# Editing a minibinder against the ParE toxin

The target is the ParE toxin of the parDE type II toxin-antitoxin system from Olivibacter.

Target sequence: MRSIKLLERAEKELYASAEWYEEQQKGLSGKFVKRISATLNSVKNSPLLFPIRTGDDIRFAPVKVFPFVIIYWFDQPNDTVYVISIFHTSMAPNYPNKG

Starting binder sequence: DNRNLLFIAILDVGDDKYIIDIYKRGKFKEFSVYKRDKDGDILLEASGAAPNASLLEILKKALKAVGINFDDYEDEVRERVEKYLNDDDDDDQ

Folding the sequences together gives this model.
């Protein structure tokens, strides 16, 4: 059965971002977490679907509605997805906007 | 939360895989290094930061933190860093 695991940075980013959204508007953290969970489920179900950003190993899955990407590695021999970062896109290196 | 992702890669060191990330936060570069433990799980092995460090300087610090001698893996590391810094120039033909 395929596993998906959040590495420590990704966990800390999730908590910090959820807290920040709740400070902006009551209930917004729940909506944010729901979108993150939906993207994580897509990655778990289809880990090769999202494009590789760096080298052959690291993939970026965009989160709908919220300006985040999930950065992950699929360890295919062990059928495990490692989520390295839940990253705010306005702070990311220049994404290919044309693609 | 105003962090910039500067570098992220999977490095093979012997039979081990390491995941290294480097972020910029203000004048600091922060690193995390993850390694497969004896049970097969990828876990945080080390983390740290340095102010005003170049990408190579913080990467060497990250490798040292997990006992990896940069000189033994310099060609692979430089290739990964060079491709990452050139990022969307995928066609130096």
């Amino acid at each position: 059965m395929r596993s998906i695991k959040l590495l420590e940075r990704a966990e800390k980013e999730l908590y910090a971002s959820a807290e920040w959204y709740e400070e902006q508007q009551k209930g917004l953290s729940g909506k944010f977490v729901k979108r993150i969970s939906a993207t994580l489920n897509s990655v778990k179900n289809s880990p090769l679907l999202f494009p590789i950003r760096t080298g052959d190993d690291i993939r970026f899955a965009p989160v709908k509605v919220f300006p985040f990407v999930i950065i992950y590695w699929f360890d295919q021999p062990n059928d495990t997805v490692y989520v390295i970062s839940i990253f705010h896109t306005s702070m990311a290196p220049n994404y290919p906007n044309k693609g | 939360d105003n962090r910039n992702l500067l570098f992220i890669a999977i490095l093979d060191v012997g039979d081990d895989k390491y995941i290294i990330d480097i972020y910029k936060r203000g004048k600091f570069k922060e690193f995390s290094v993850y390694k497969r433990d004896k049970d097969g799980d990828i876990l945080l092995e080390a983390s740290g930061a340095a102010p005003n460090a170049s990408l190579l300087e913080i990467l060497k610090k990250a490798l040292k933190a997990v006992g990896i001698n940069f000189d033994d893996y310099e060609d692979e590391v430089r290739e990964r860093v060079e491709k990452y810094l050139n990022d969307d120039d995928d066609d130096d033909q």

Every structure and change in binding described here is a computed prediction, not a measurement.

## L to P at 6, S to D at 32

In this binder, L to P at position 6 with S to D at position 32 boosts predicted binding. Loop residue L6 has no steady contact, whereas P6 rests against target I71 and F87, a hydrophobic surface suited to its ring. Strand residue 32 loses its hydrogen bond to target R9. The pose also shifts, so neither edit can claim the gain alone. This variant becomes the incumbent.

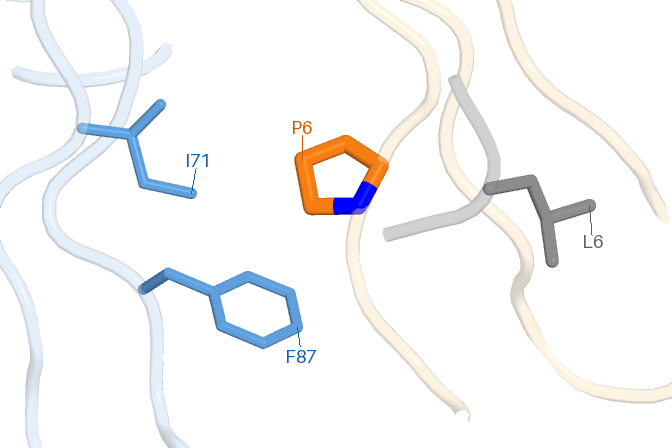
L to P at position 6 beside target I71 and F87, with the old side chain gray, the new one orange and target residues blue. Dashes in these pictures mark polar contacts in a single prediction; the text follows the consensus of the predictions, so the two can differ.

## L to F at 44, D to E at 87

The modelled affinity conferred by L to F at position 44 and D to E at position 87 roughly equals the incumbent's. On the fourth strand, F44 lies against target E8 just as L44 does. Helix residue 87 only grazes the target in either form. The incumbent stays.

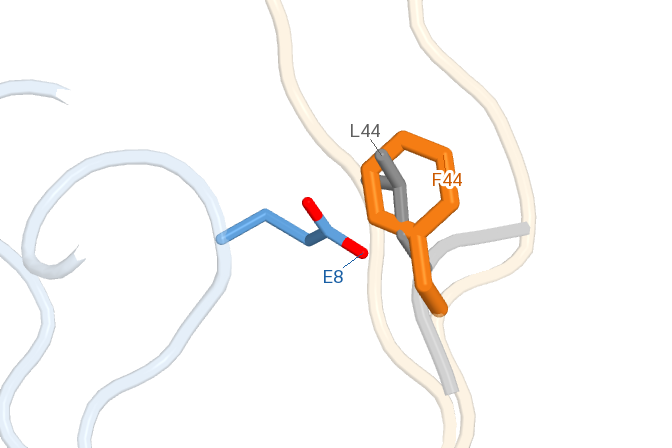
L to F at position 44, with target E8.

## I to T at 10, I to E at 42

With I to T at position 10 and I to E at position 42, the prediction is a far worse binder, with no reliable pose. In the incumbent, strand residue I10 touches target I58 and W73, while I42 touches target L7 and Y82. Polar replacements probably suit these hydrophobic patches poorly, though their effects cannot be separated. Neither is kept.

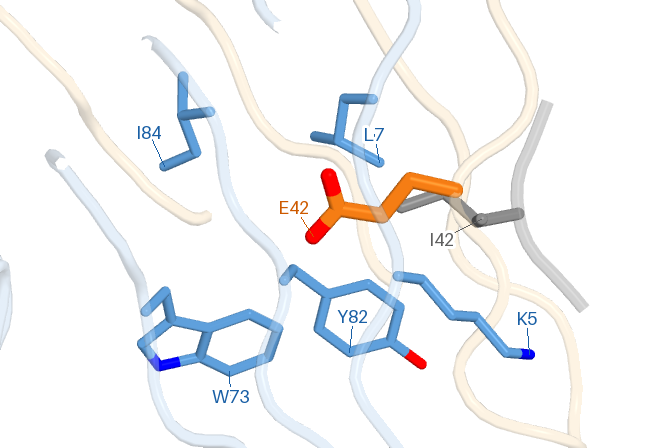
I to E at position 42, placed on the incumbent's pose near target L7, W73 and Y82.

## D to E at 21, R to M at 36

Combining D to E at position 21 with R to M at position 36 reduces predicted binding. Two strand salt bridges disappear, from D21 to target R9 and from R36 to target D75. M36 lies against target W73 and Y82 but has no charge to offer, and the pose shifts. Both edits are dropped.

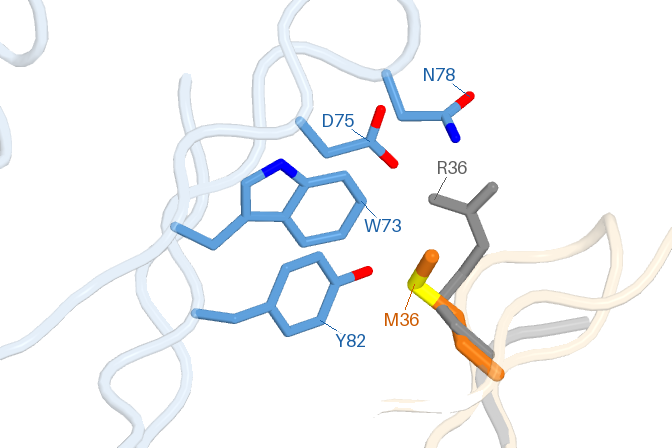
R to M at position 36, with target W73, D75 and Y82.

## D to P at 32, I to T at 42

The computed affinity with D to P at position 32 and I to T at position 42 falls far below the incumbent's, and no dependable pose emerges. D32 only brushes target R9, but proline may disrupt its strand by removing a backbone hydrogen bond donor. T42 would bring a hydroxyl to the hydrophobic contact with target L7 and Y82. Either could be responsible, and the incumbent stands.

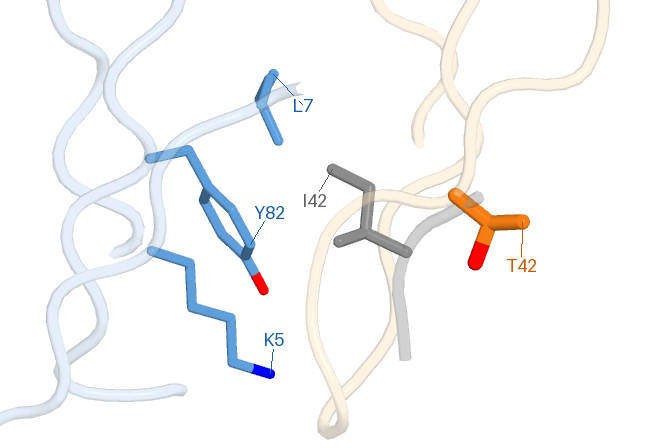
I to T at position 42, placed on the incumbent's pose near target K5, L7 and Y82.

## D to Y at 1, L to P at 5

The variant with D to Y at position 1 and L to P at position 5 is predicted to be a better binder. Y1 skims target S90 and M91, where D1 has no steady contact. P5 keeps L5's contact with target F60 but leaves F87. Binder R3 now lies against that F87 and hydrogen bonds to the backbone of target H88, so a better-seated N-terminal loop may explain the gain. Both edits enter the incumbent.

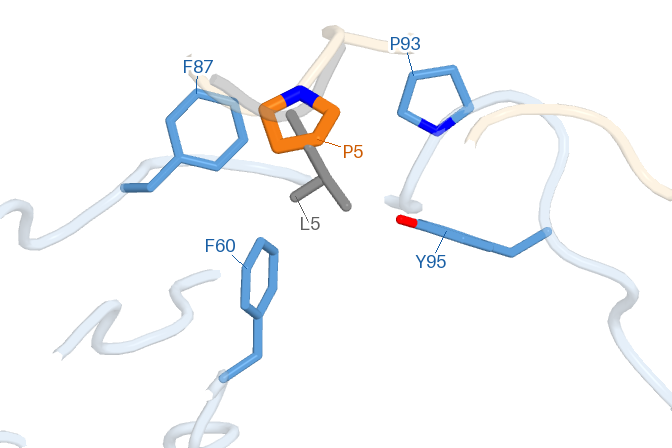
L to P at position 5, with target F60, F87, P93 and Y95.

## Y to L at 1, P to K at 6, L to F at 44

Together, Y to L at position 1, P to K at position 6 and L to F at position 44 sharply reduce predicted binding. L1 and F44 hardly reach the target. K6 still meets target I71 and F87, but binder R3 loses its hold on target F87 and H88. Since F44 was tolerated earlier, the loop edits are likelier causes, perhaps through the loss of proline's rigidity. None is kept.

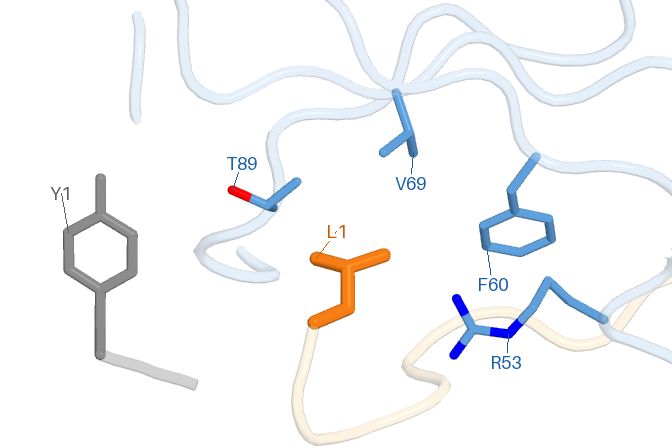
Y to L at position 1, with target F60, V69 and T89.

## D to N at 21, I to V at 42, D to N at 88

The predicted affinity conferred by D to N at position 21, I to V at position 42 and D to N at position 88 exceeds the incumbent's. V42 is smaller but still hydrophobic, and preserves the contacts with target L7 and Y82. N21 gives up the salt bridge to target R9, and helix residue 88 has no steady contact in either form. These contacts do not explain the gain. All three edits are carried forward.

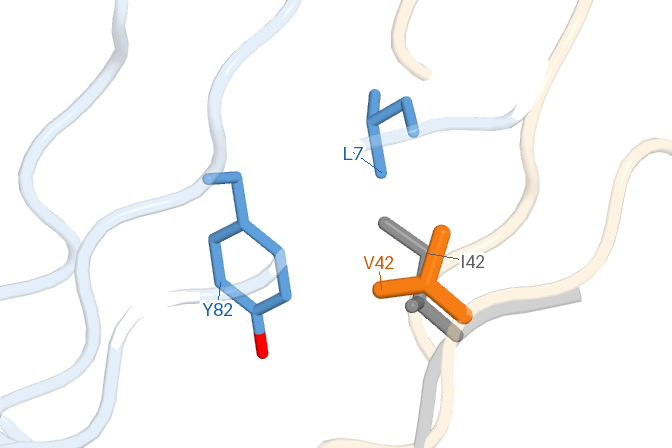
I to V at position 42, with target L7 and Y82.

## Y to D at 1, D to K at 39

By prediction, Y to D at position 1 with D to K at position 39 is probably a neutral change. In the current incumbent, Y1 rests on target V69 and T89. D1 instead lies against target M91 and forms a backbone hydrogen bond with it, a seemingly even trade. Loop residue 39 makes no steady contact with either charge. The incumbent stays.

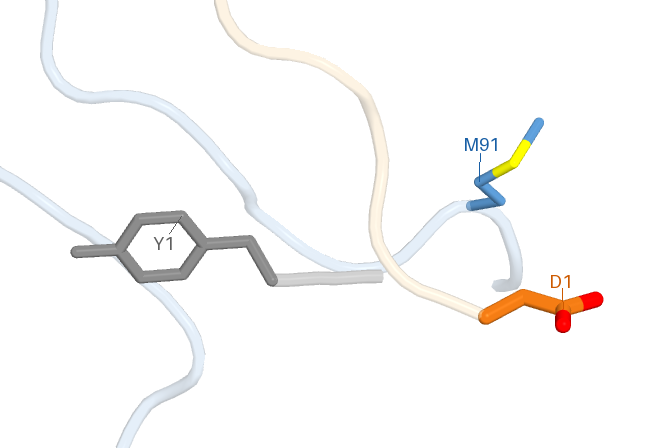
Y to D at position 1, with target M91.

## D to N at 41, S to E at 47

Introducing D to N at position 41 and S to E at position 47 leaves modelled binding about the same. Both sit on the fourth strand without steady target contacts, before or after. Binder N2 gains a hydrogen bond to target S90, with no evident benefit, and the edits are not kept.

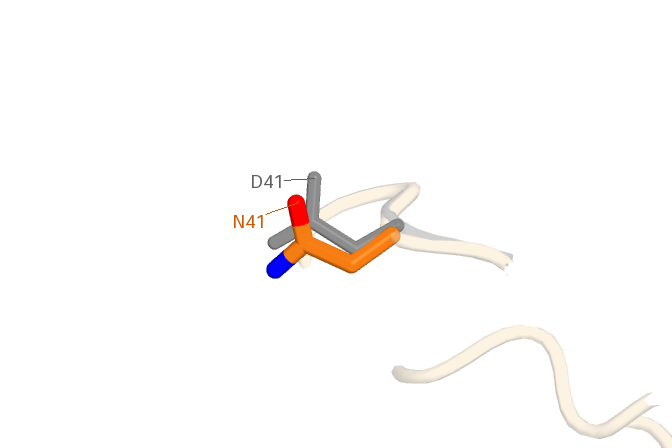
D to N at position 41, with no target residue close enough to draw.

## A to M at 9, L to V at 63

The computed affinity with A to M at position 9 and L to V at position 63 trails the incumbent's. Strand residue A9 grazes target D56, while M9 and helix residue 63 have no steady contact. The damage appears indirect, as target D56 loses both its hydrogen bond to the backbone of binder I10 and its salt bridge with binder R80. The incumbent stands.

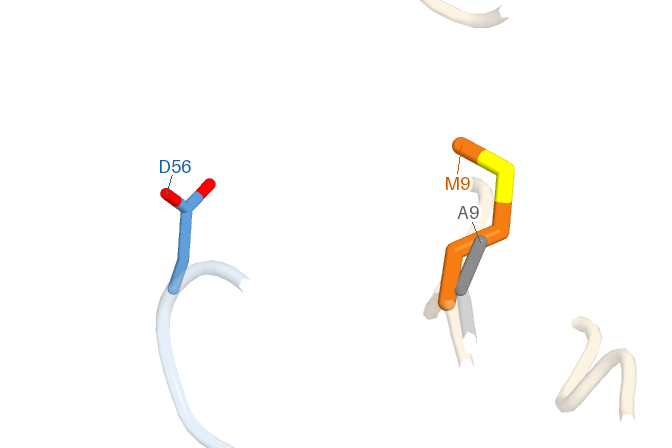
A to M at position 9, with target D56.

## Y to D at 1, N to K at 86

Pairing Y to D at position 1 with N to K at position 86 is predicted to make little difference. D1 gives up the contacts with target V69 and T89 and only brushes target S90, M91 and A92. Helix residue 86 makes no steady contact either way. Tyrosine again looks dispensable at position 1, though the incumbent is retained.

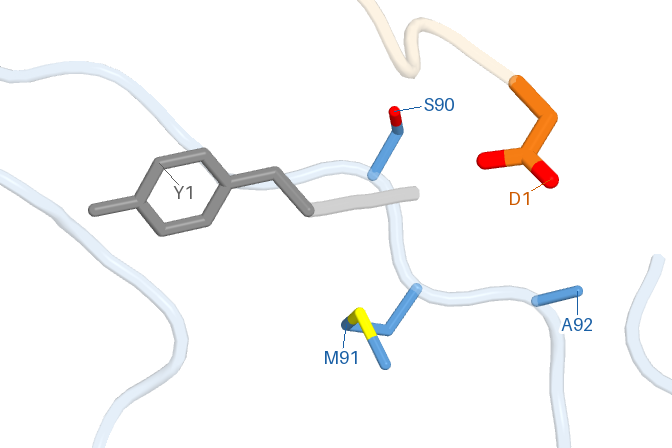
Y to D at position 1, with target S90, M91 and A92.

## R to G at 3, I to V at 8

In this binder, R to G at position 3 with I to V at position 8 lowers predicted binding. Glycine has no side chain to lay against target F87, and the hydrogen bonds to the backbone of target H88 and T89 vanish too. V8 still touches target I58 and I84, but nearby binder I10 loses target D56. Either edit may contribute, and both are dropped.

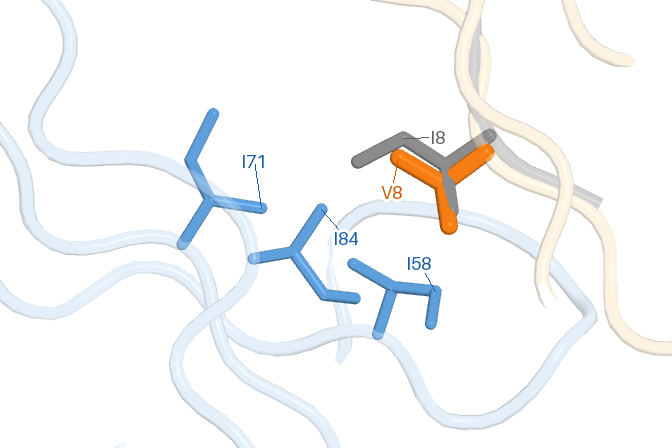
I to V at position 8, with target I58, I71 and I84.

## Y to D at 1, R to N at 36

The modelled affinity conferred by Y to D at position 1 and R to N at position 36 is far below the incumbent's. Short, neutral N36 hydrogen bonds to target D75 but loses the salt bridge and the contact with target Y82. The pose shifts, D1 has no steady contact, and binder R3 loses its hold on target F87, H88 and T89. Because D1 was tolerated twice, N36 is the likelier cause. Neither edit is kept.

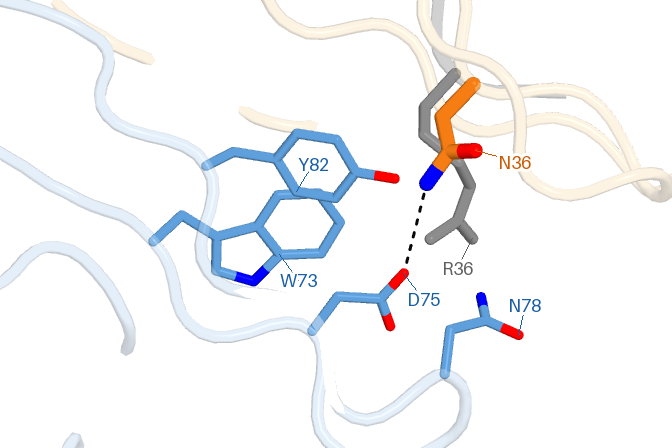
R to N at position 36, with target W73, D75 and Y82.

## Y to P at 1, L to M at 44

The prediction for Y to P at position 1 with L to M at position 44 is an essentially unchanged binder. P1 trades target V69 and T89 for contact and a backbone hydrogen bond with target M91. M44 lies more fully against target E8 than L44 does. Both positions seem permissive, and the incumbent stays.

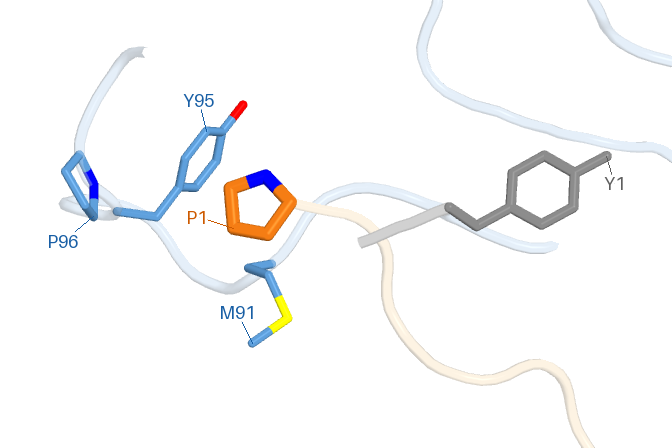
Y to P at position 1, with target M91, Y95 and P96.

## I to R at 10, I to W at 19, Y to G at 34

Making I to R at position 10, I to W at position 19 and Y to G at position 34 greatly reduces predicted binding and leaves no credible pose. These strand edits plausibly compound one another. R10 would bring charge to target I58 and W73, W19 could crowd target W73 and I84, and G34 removes the ring resting on target L7. None is kept.

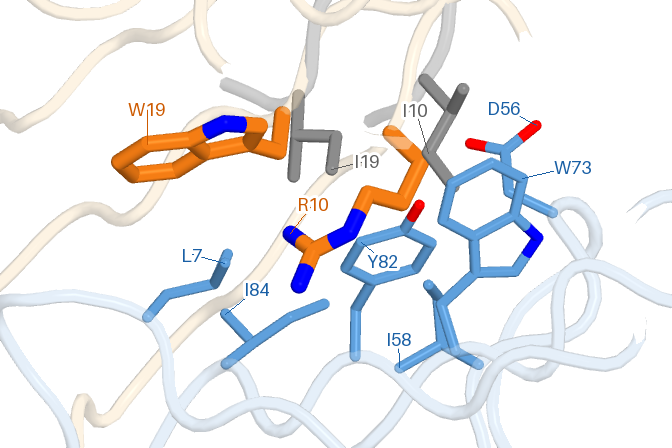
I to R at position 10 and I to W at position 19, placed on the incumbent's pose near target I58, W73 and I84.

## What the target asks of a binder

The best design overall carries Y1, P5, P6, N21, D32, V42 and N88. It is predicted to bind far better than the starting binder, with a confidently modelled interface.

Final binder sequence: YNRNPPFIAILDVGDDKYIINIYKRGKFKEFDVYKRDKDGDVLLEASGAAPNASLLEILKKALKAVGINFDDYEDEVRERVEKYLNDNDDDDQ

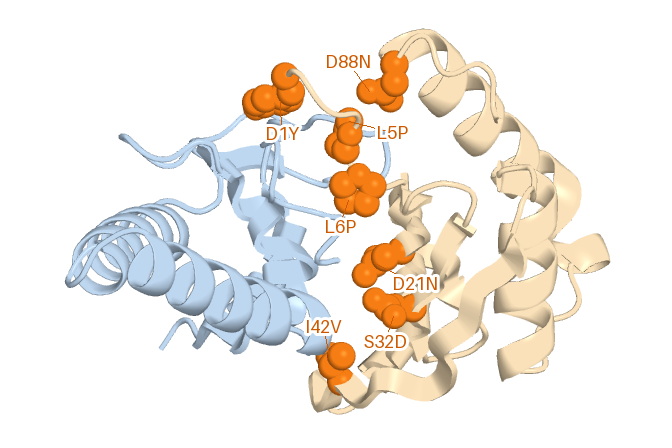
The final complex, with the target pale blue, the binder pale orange and side chains that differ from the start as orange spheres.

The predictions favor a hydrophobic sheet face, with isoleucines at binder positions 8, 10 and 19 covering target I58, W73 and I84. Binder Y34 rests on target L7, and a branched nonpolar residue at 42 meets target L7 and Y82. They also favor an N-terminal loop with P5 against target F60, P6 against target I71 and F87, and R3 along target F87 to T89.

Around this core, the favored design pairs charges: binder R36 with target D75, binder R80 with target D56, and binder E30 and D32 with target R9. The salt bridge from position 21 appears dispensable, and positions 1 and 44 tolerate several side chains.

Although the edits were tested only in combination, the predictions argue against polar or charged residues at 10 and 42, replacing R3, P6 or R36, proline at strand position 32, and changes that loosen the binder's hold on target D56.